# Fitting an antibody to retroviral-like aspartic protease 1

The starting design is an antibody Fv that sits against a largely acidic patch of human retroviral-like aspartic protease 1.

Target sequence: SMGKGYYLKGKIGKVPVRFLVDSGAQVSVVHPNLWEEVTDGDLDTLQPFENVVKVANGAEMKILGVWDTAVSLGKLKLKAQFLVANASAEEAIIGTDVLQDHNAILDFEHRTCTLKGKKFRLLPVGGSLEDEFDLE

Starting design: VH: QVQLVQSGAEVKKPGASVKVSCKASGYRFGVADINWMRQAPGQGLEWMGWIDPDDGETKYADKFQGRVTFTLDTSISTAYMELSRLRSDDTAVYYCARFSKKTMRKSYWGQGTLVTVSS VL: DVVMTQSPLSLPVTLGQPASISCRSSQSLLNDKGKNMLHWYLQKPGQSPQLLIYKASRRASGVPDRFSGSGSGTDFTLKISRVEAEDVGVYYCMQTLDDPPTFGQGTKLEIK

Predicted structure:
């Protein structure tokens, strides 16, 4: 397979999102295109981000701002704070900040993520995008 | 490019019903509410309600509650507005529109559908 | 419902001159983030309404900079610095703070 990781299928607003669950990432990030689709690019949805963030090659990551929003996983809604930045090819990354804020329990043996007492399927990377969307 | 294309003009008698279609293209249909407005001849714009294409939830303006129904056919990205028990003062151009009340940055309207109610 | 009152209702203007349209709401349109939920539309003859200004002062994409919006709370103004022939139509203010969204009566702008 080309990648290592697991996804949660959910939504931000009404936009379907597959969230890469990345326990090695300290911050959660969404691609600017996702933010644009959800908010029509309304800058009022972003708060200023004053810290500098560097990617692995030492370059500074361009950050549009901090987006406080809700993530829907099935019927469960969770508040989440995302940096809006073009940091990777992934549309959305849930890092340890969101995982810890919601006391996530990741069970890779059974491929589940438990949030607020509800279990959600972790979808493995390596299949086609269509395969990943059909697991519901 | 986002487009909302509405069905053609209709002439109805009082007491009948009318169903106006609104076909959306250029975006993921389920991500934004479809709003319905009308405009009587020589008058201003009036909001009738919205439908959420994601789950079918609706909101109707109090004035139209009980006479208007919004429905969807998601397989063809189309919303419908049906207004029953038509009266002559329902003569208007009916519009569907995609806009977000919270952000309002982008606003897309159909071309309008004239509904004429006459004896 | 929030009542939106526009003035004037008819606005004849000489080509190239400024124009100003007032909109007053029956209650404040500031939301809990300090943004004025007041928007301006232009409906050109035979066309659907098109968004000009959102959140009182922000121009929508493609709207020329001769259009500007100002005001806060209950009193709002749309200004056109130099009226052009293409600006003919009916201008509406609309609020989206409270349900239902409501519109002003419209201001018909015409070239003298």
């Amino acid at each position: 397979s080309m990648g290592k990781g697991y996804y949660l299928k959910g939504k931000i607003g009404k936009v379907p999102v597959r969230f890469l669950v990345d326990s090695g990432a300290q911050v959660s990030v969404v691609h600017p295109n996702l933010w644009e689709e959800v908010t029509d690019g309304d800058l009022d949805t972003l708060q200023p981000f004053e810290n500098v963030v560097k990617v692995a090659n030492g370059a500074e990551m361009k950050i549009l701002g901090v987006w406080d929003t809700a993530v829907s996983l099935g019927k469960l809604k969770l508040k989440a704070q995302f940096l809006v930045a073009n940091a990777s090819a992934e549309e959305a990354i849930i890092g340890t900040d969101v995982l810890q804020d919601h006391n996530a329990i990741l069970d890779f043996e059974h491929r589940t993520c438990t949030l607020k007492g509800k279990k959600f399927r972790l979808l493995p990377v390596g299949g086609s995008l269509e395969d990943e969307f059909d697991l519901e | 490019q986002v487009q909302l294309v509405q069905s053609g003009a209709e002439v109805k008698k009082p007491g009948a019903s009318v169903k106006v279609s609104c076909k959306a293209s250029g975006y993921r249909f389920g991500v934004a509410d479809i709003n319905w407005m009308r405009q009587a001849p020589g008058q201003g714009l009036e909001w009738m309600g919205w439908i959420d294409p994601d789950d079918g939830e609706t909101k109707y303006a109090d004035k139209f509650q009980g006479r208007v129904t919004f429905t969807l056919d998601t397989s063809i990205s189309t919303a419908y507005m049906e207004l029953s028990r038509l009266r002559s003062d329902d003569t208007a151009v009916y519009y569907c529109a995609r806009f977000s009340k919270k952000t309002m940055r982008k606003s897309y309207w159909g071309q309008g559908t004239l509904v004429t109610v006459s004896s | 419902d929030v009542v939106m009152t526009q003035s004037p209702l008819s606005l004849p203007v000489t080509l190239g001159q400024p124009a100003s349209i007032s909109c007053r709401s029956s209650q404040s349109l500031l939301n809990d983030k300090g943004k004025n939920m007041l928007h301006w539309y232009l409906q050109k003859p035979g066309q659907s309404p098109q968004l000009l200004i959102y959140k009182a002062s922000r121009r929508a994409s493609g709207v020329p900079d001769r259009f500007s919006g100002s005001g806060s709370g209950t009193d709002f103004t749309l200004k056109i610095s130099r009226v052009e022939a293409e600006d003919v139509g009916v201008y509406y203010c609309m609020q989206t703070l409270d349900d239902p969204p409501t519109f002003g009566q419209g201001t018909k702008l015409e070239i003298k």

Numbering is sequential along each chain; binder residues carry VH or VL, and unlabelled residues are the target's. Basic VH side chains pair with Glu36, Glu37 and Asp40, while basic VL side chains meet Asp42 and Asp44. At Lys14 the charges are reversed, with VH Asp33 and VH Asp52 as its partners.

All structures and binding effects here are computed predictions, not measurements. Each candidate is built from and compared with the baseline, the best design so far.

## Candidate 1

Problem: VH R105N replaces a CDR-H3 arginine that pairs with Glu36, hydrogen-bonds to the Asp40 backbone and rests against Gly41. Can asparagine stand in?

Solution: The edit is predicted to diminish binding sharply and is dropped. No reliable pose emerges; asparagine probably lacks the reach or charge this spot needs.

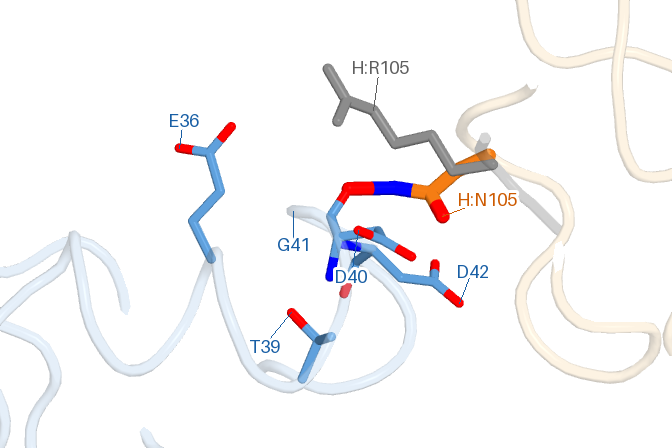
VH R105N near Glu36, Asp40 and Gly41, with the old side chain gray, the new one orange and target residues blue. Only one of the repeated predictions is pictured each time, with dashes for its possible hydrogen bonds; the text counts only contacts that most of the models share.

## Candidate 2

Problem: VH G30Y, D52L and K106N replace a glycine grazing Lys14, an aspartate paired with Lys14 and a lysine paired with Glu36. What follows?

Solution: Together they are expected to hurt badly, so the baseline stays. The binder's placement becomes uncertain, plausibly because two salt bridges are removed, though no single edit can be blamed.

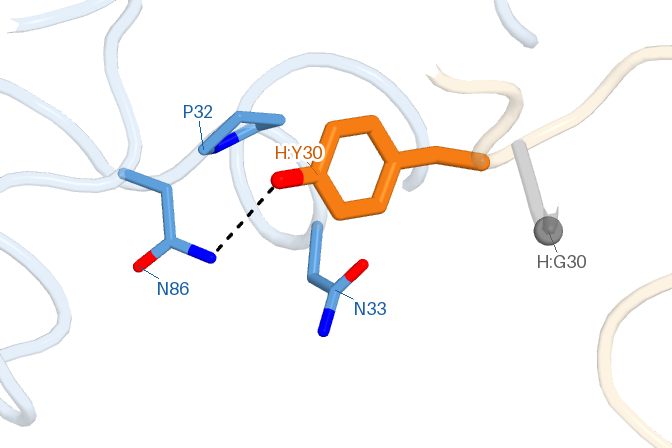
VH G30Y near Pro32, Asn33 and Asn86, with the old binder overlaid on the new pose.

## Candidate 3

Problem: In CDR-H3, VH Lys106 forms a salt bridge with Glu36. What does VH K106R do?

Solution: Predicted binding is essentially unchanged, and lysine stays. Arginine makes the same bridge, suggesting that either positive side chain serves.

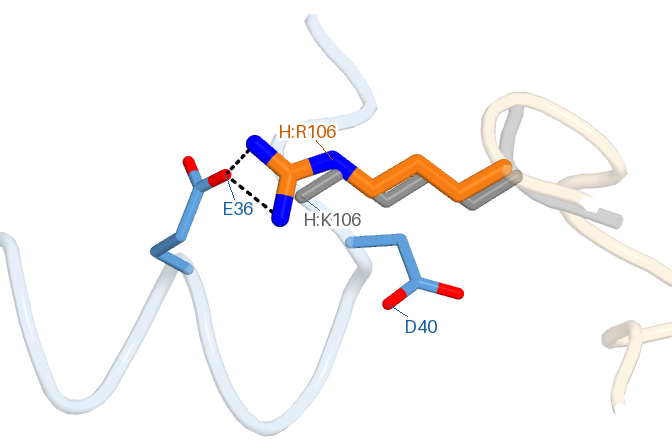
VH K106R beside Glu36 and Asp40.

## Candidate 4

Problem: VH T103V changes a CDR-H3 threonine lying against Asp42, VL K35R a CDR-L1 lysine paired with Asp44, and VL P101L a CDR-L3 proline with no lasting target contact. How does the trio fare?

Solution: It is predicted to stabilize the complex slightly, and all three edits enter the baseline. VH Val103 touches both Asp40 and Asp42, VL Arg35 keeps the bridge, and VL Leu101 stays out of the interface. Broader packing may outweigh losses elsewhere, including the VH Asp52 bridge to Lys14, but the credit cannot be divided.

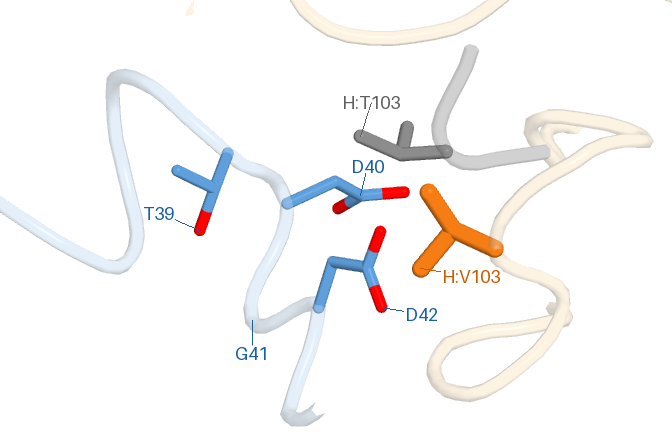
VH T103V beside Asp40 and Asp42.

## Candidate 5

Problem: VH Ala32 in CDR-H1 only brushes Asp40. What happens with the much longer side chain of VH A32R?

Solution: This edit is predicted to boost binding and is kept. The arginine lies against Asp40, forms a salt bridge with it and hydrogen-bonds to the backbones of Glu37 and Val38. Carbonyls near a helix end probably suit its positive, hydrogen-donating tip, more than offsetting the loss of the VH Arg105 bridge to Glu36.

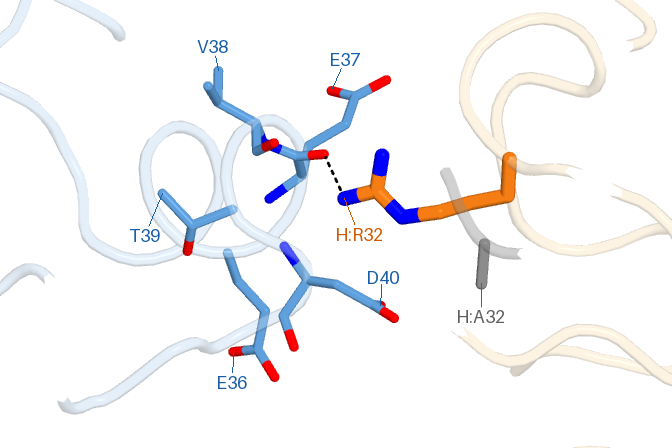
VH A32R with Glu37, Val38 and Asp40.

## Candidate 6

Problem: VH K106E reverses the charge facing Glu36, VL R35K restores lysine opposite Asp44, and VL K55H replaces a CDR-L2 lysine bridging Asp42 and Asp44. What is the net effect?

Solution: The set is predicted to destabilize the complex and is discarded. VH Glu106 sits close to Glu36 and Asp40, VL His55 loses both bridges, and VL Lys35 still pairs with Asp44. Repulsion and lost attraction probably both contribute.

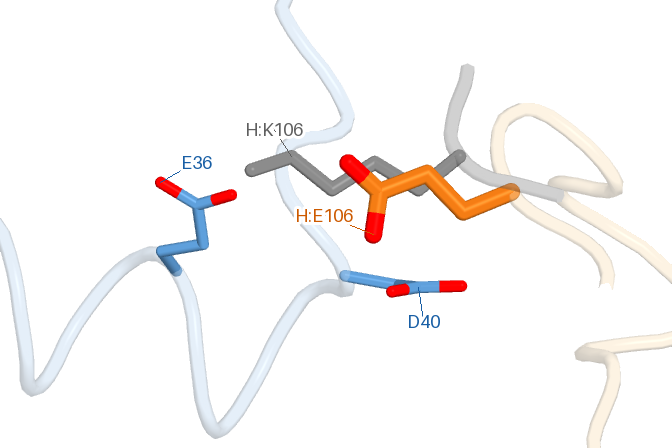
VH K106E beside Glu36 and Asp40.

## Candidate 7

Problem: In CDR-H3, VH Arg98 pairs with Asp40 and VH Ser100 hydrogen-bonds to it, while VL Lys55 holds Asp42 and Asp44. What comes of VH R98K, VH S100K and VL K55N?

Solution: A steep fall in binding is predicted, leaving the baseline in place. With no dependable pose, crowding at Asp40 and the missing VL bridges are only possible explanations.

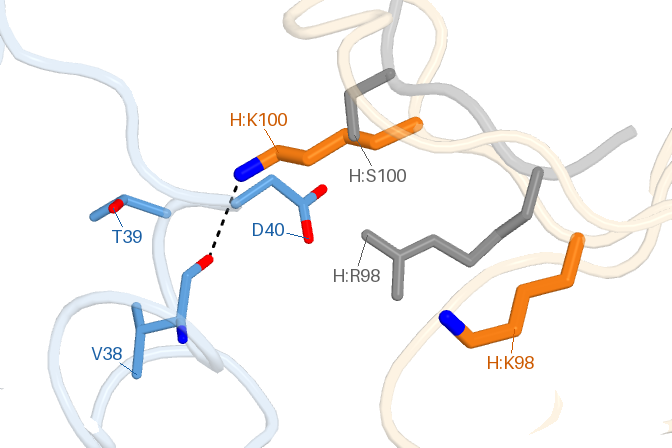
VH S100K and VH R98K near Val38, Thr39 and Asp40.

## Candidate 8

Problem: VH S100T adds a methyl group to the serine that touches and hydrogen-bonds to Asp40. Does it matter?

Solution: The edit is expected to help, and it joins the baseline. Threonine makes the same contacts, so they do not explain the gain. Its branched side chain might steady the loop.

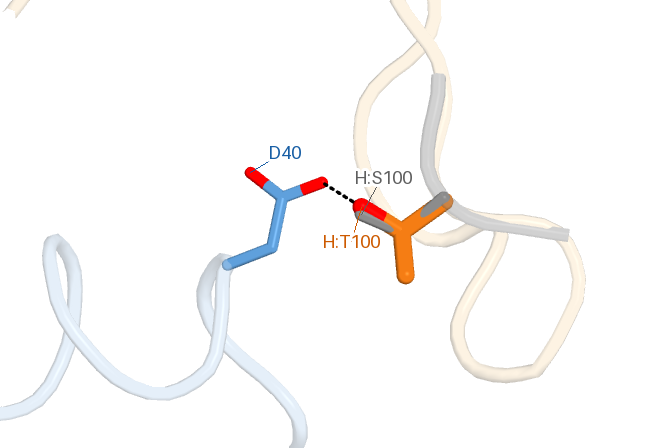
VH S100T beside Asp40.

## Candidate 9

Problem: VH Val103 nestles against Asp40 and Asp42. How does the small, polar side chain of VH V103S compare?

Solution: Serine is predicted to diminish binding, so valine stays. It hydrogen-bonds to Asp40 and the Thr39 backbone, but the valine's packing disappears, as does the bond from VH Thr100 to Asp40. Nonpolar bulk seems worth more here than another hydroxyl.

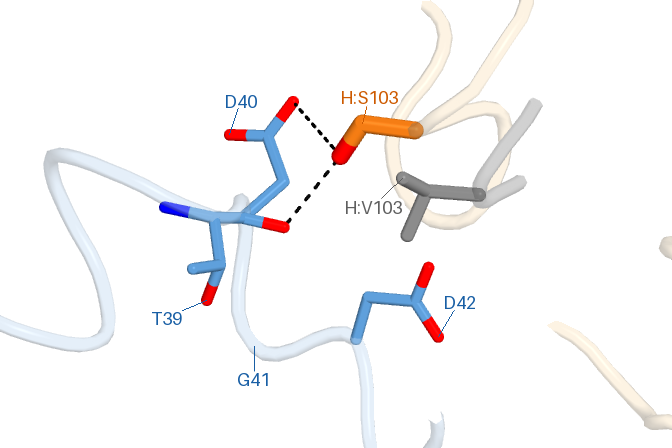
VH V103S with Thr39, Asp40 and Asp42.

## Candidate 10

Problem: VH R98K now comes alone, at the arginine paired with Asp40. Are the two basic residues interchangeable?

Solution: Lysine is expected to hurt slightly and is not adopted. The salt bridge survives, though arginine's broad tip may fit the carboxylate better. So mild an effect suggests that this edit alone does not account for candidate 7.

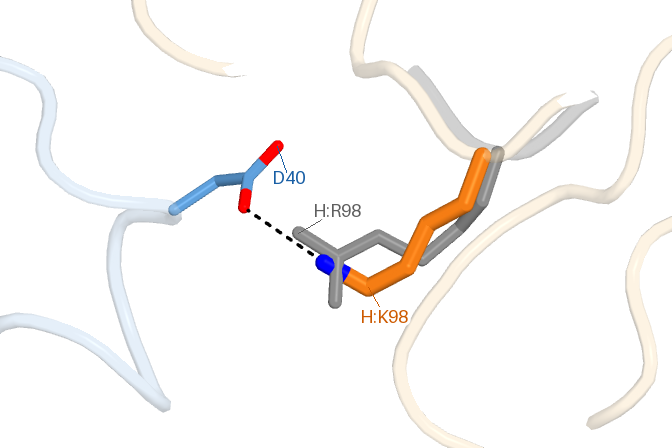
VH R98K beside Asp40.

## Candidate 11

Problem: VH Val31 in CDR-H1 leans on Lys14. What does an aromatic ring, through VH V31Y, change?

Solution: The ring is predicted to destabilize the complex, and the baseline holds. Tyrosine reaches Lys14, Val15 and Glu37, but VH Arg28 loses its packing and salt bridge with Glu37. The new contacts apparently displace a more valuable one.

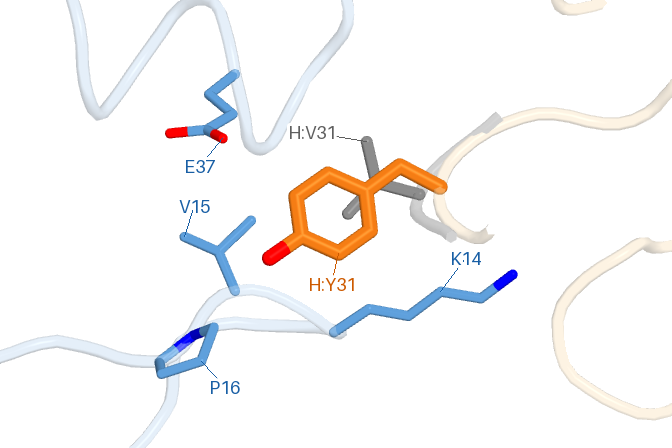
VH V31Y with Lys14, Val15 and Glu37.

## Candidate 12

Problem: VH Thr100 bonds to Asp40, VH Arg105 contacts the Gly41 backbone and Leu43, and VL Lys55 bridges Asp42 and Asp44. What do VH T100Y, VH R105T and VL K55Y do together?

Solution: They are predicted to diminish binding greatly, and none is kept. VH Thr105 finds Asp40 and Asp42, but VH Tyr100 has no persistent contact and VL Tyr55 merely skims Asp42. Removing two positive charges from an acidic site is a likely part of the cost.

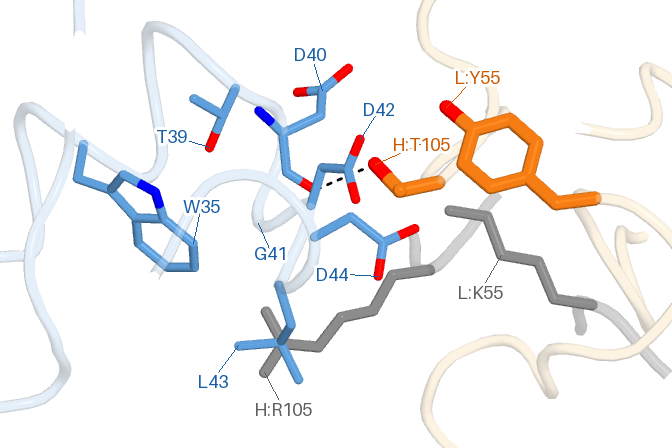
VH R105T and VL K55Y with Asp40, Asp42, Leu43 and Asp44.

## Candidate 13

Problem: VH V31D and D52E alter the valine touching Lys14 and the CDR-H2 aspartate paired with it, while VH T100N swaps the hydroxyl at Asp40 for an amide. Which way does this go?

Solution: The combination is expected to hurt severely and is set aside. No trustworthy pose is available to explain it. The added acid might be repelled by Glu37, or the amide might fit Asp40 poorly.

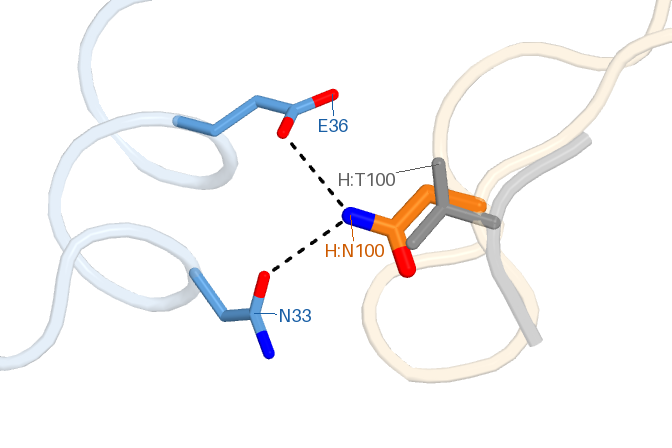
VH T100N near Asn33 and Glu36, with the old binder overlaid on the new pose.

## Candidate 14

Problem: VH Phe99 in CDR-H3 makes only glancing contact with Asp40. What is the effect of VH F99H?

Solution: Histidine is predicted to destabilize the complex strongly, so phenylalanine remains. The new ring has no stable target contact, and Asp40 loses its packing with VH Arg32 and its hydrogen bond with VH Thr100. Phenylalanine may support the loop shape that positions those neighbours.

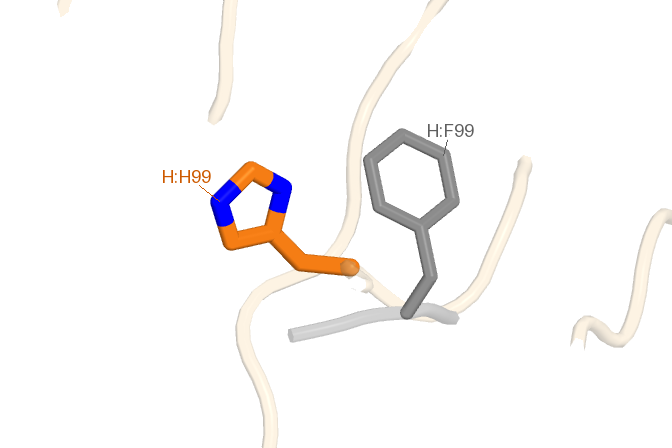
Close-up of VH F99H, with the old binder overlaid on the new pose.

## Candidate 15

Problem: VH R32G removes the side chain that meets Asp40 and the backbones of Glu37 and Val38. How does the interface respond?

Solution: A large loss of binding is predicted, and arginine stays. Glycine replaces none of those contacts, which agrees with candidate 5 in suggesting that this position needs a long, positive side chain.

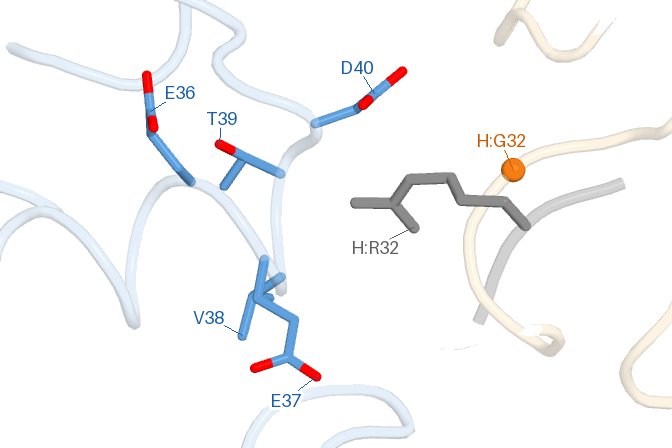
VH R32G with Glu37, Val38 and Asp40.

## What the target asks of a binder

The best design is candidate 8, carrying VH A32R, S100T and T103V with VL K35R and P101L. It is predicted to bind far better than the start, with moderate confidence in the modelled interface.

Final design: VH: QVQLVQSGAEVKKPGASVKVSCKASGYRFGVRDINWMRQAPGQGLEWMGWIDPDDGETKYADKFQGRVTFTLDTSISTAYMELSRLRSDDTAVYYCARFTKKVMRKSYWGQGTLVTVSS VL: DVVMTQSPLSLPVTLGQPASISCRSSQSLLNDKGRNMLHWYLQKPGQSPQLLIYKASRRASGVPDRFSGSGSGTDFTLKISRVEAEDVGVYYCMQTLDDPLTFGQGTKLEIK

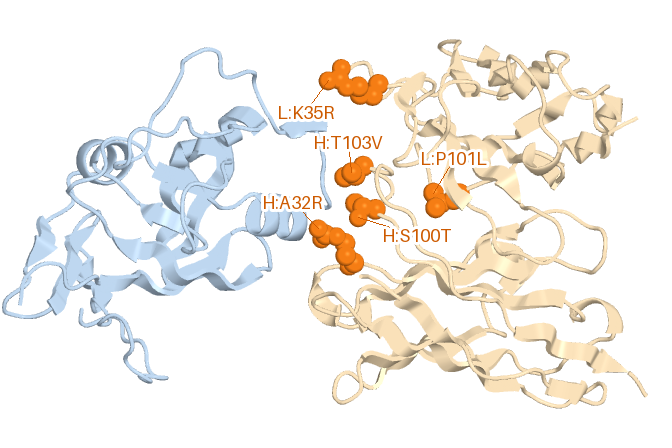
The whole final complex, with the target pale blue, the binder pale orange and side chains that differ from the start as orange spheres.

The predictions favor a binder that surrounds Asp40: arginine at VH 32, arginine slightly ahead of lysine at VH 98, threonine at VH 100 and valine at VH 103, with VH Phe99 as a likely support.

Around that core they favor positive partners for the other acids: VH Arg28 for Glu37, lysine or arginine at VH 106 for Glu36, and VL Arg35, VL Lys55 and VL Arg58 toward Asp42 and Asp44. VH Arg105 is worth keeping beside Gly41 and Leu43, while compact VH Val31 and acidic VH Asp52 and VH Asp54 meet Lys14.

They argue against shortening VH Arg32 or VH Arg105, and against gaining contacts at a neighbour's expense. Acid at VH 106, bulk at VH 100 and loss of VL Lys55 also look unfavorable, although those appear only alongside other edits.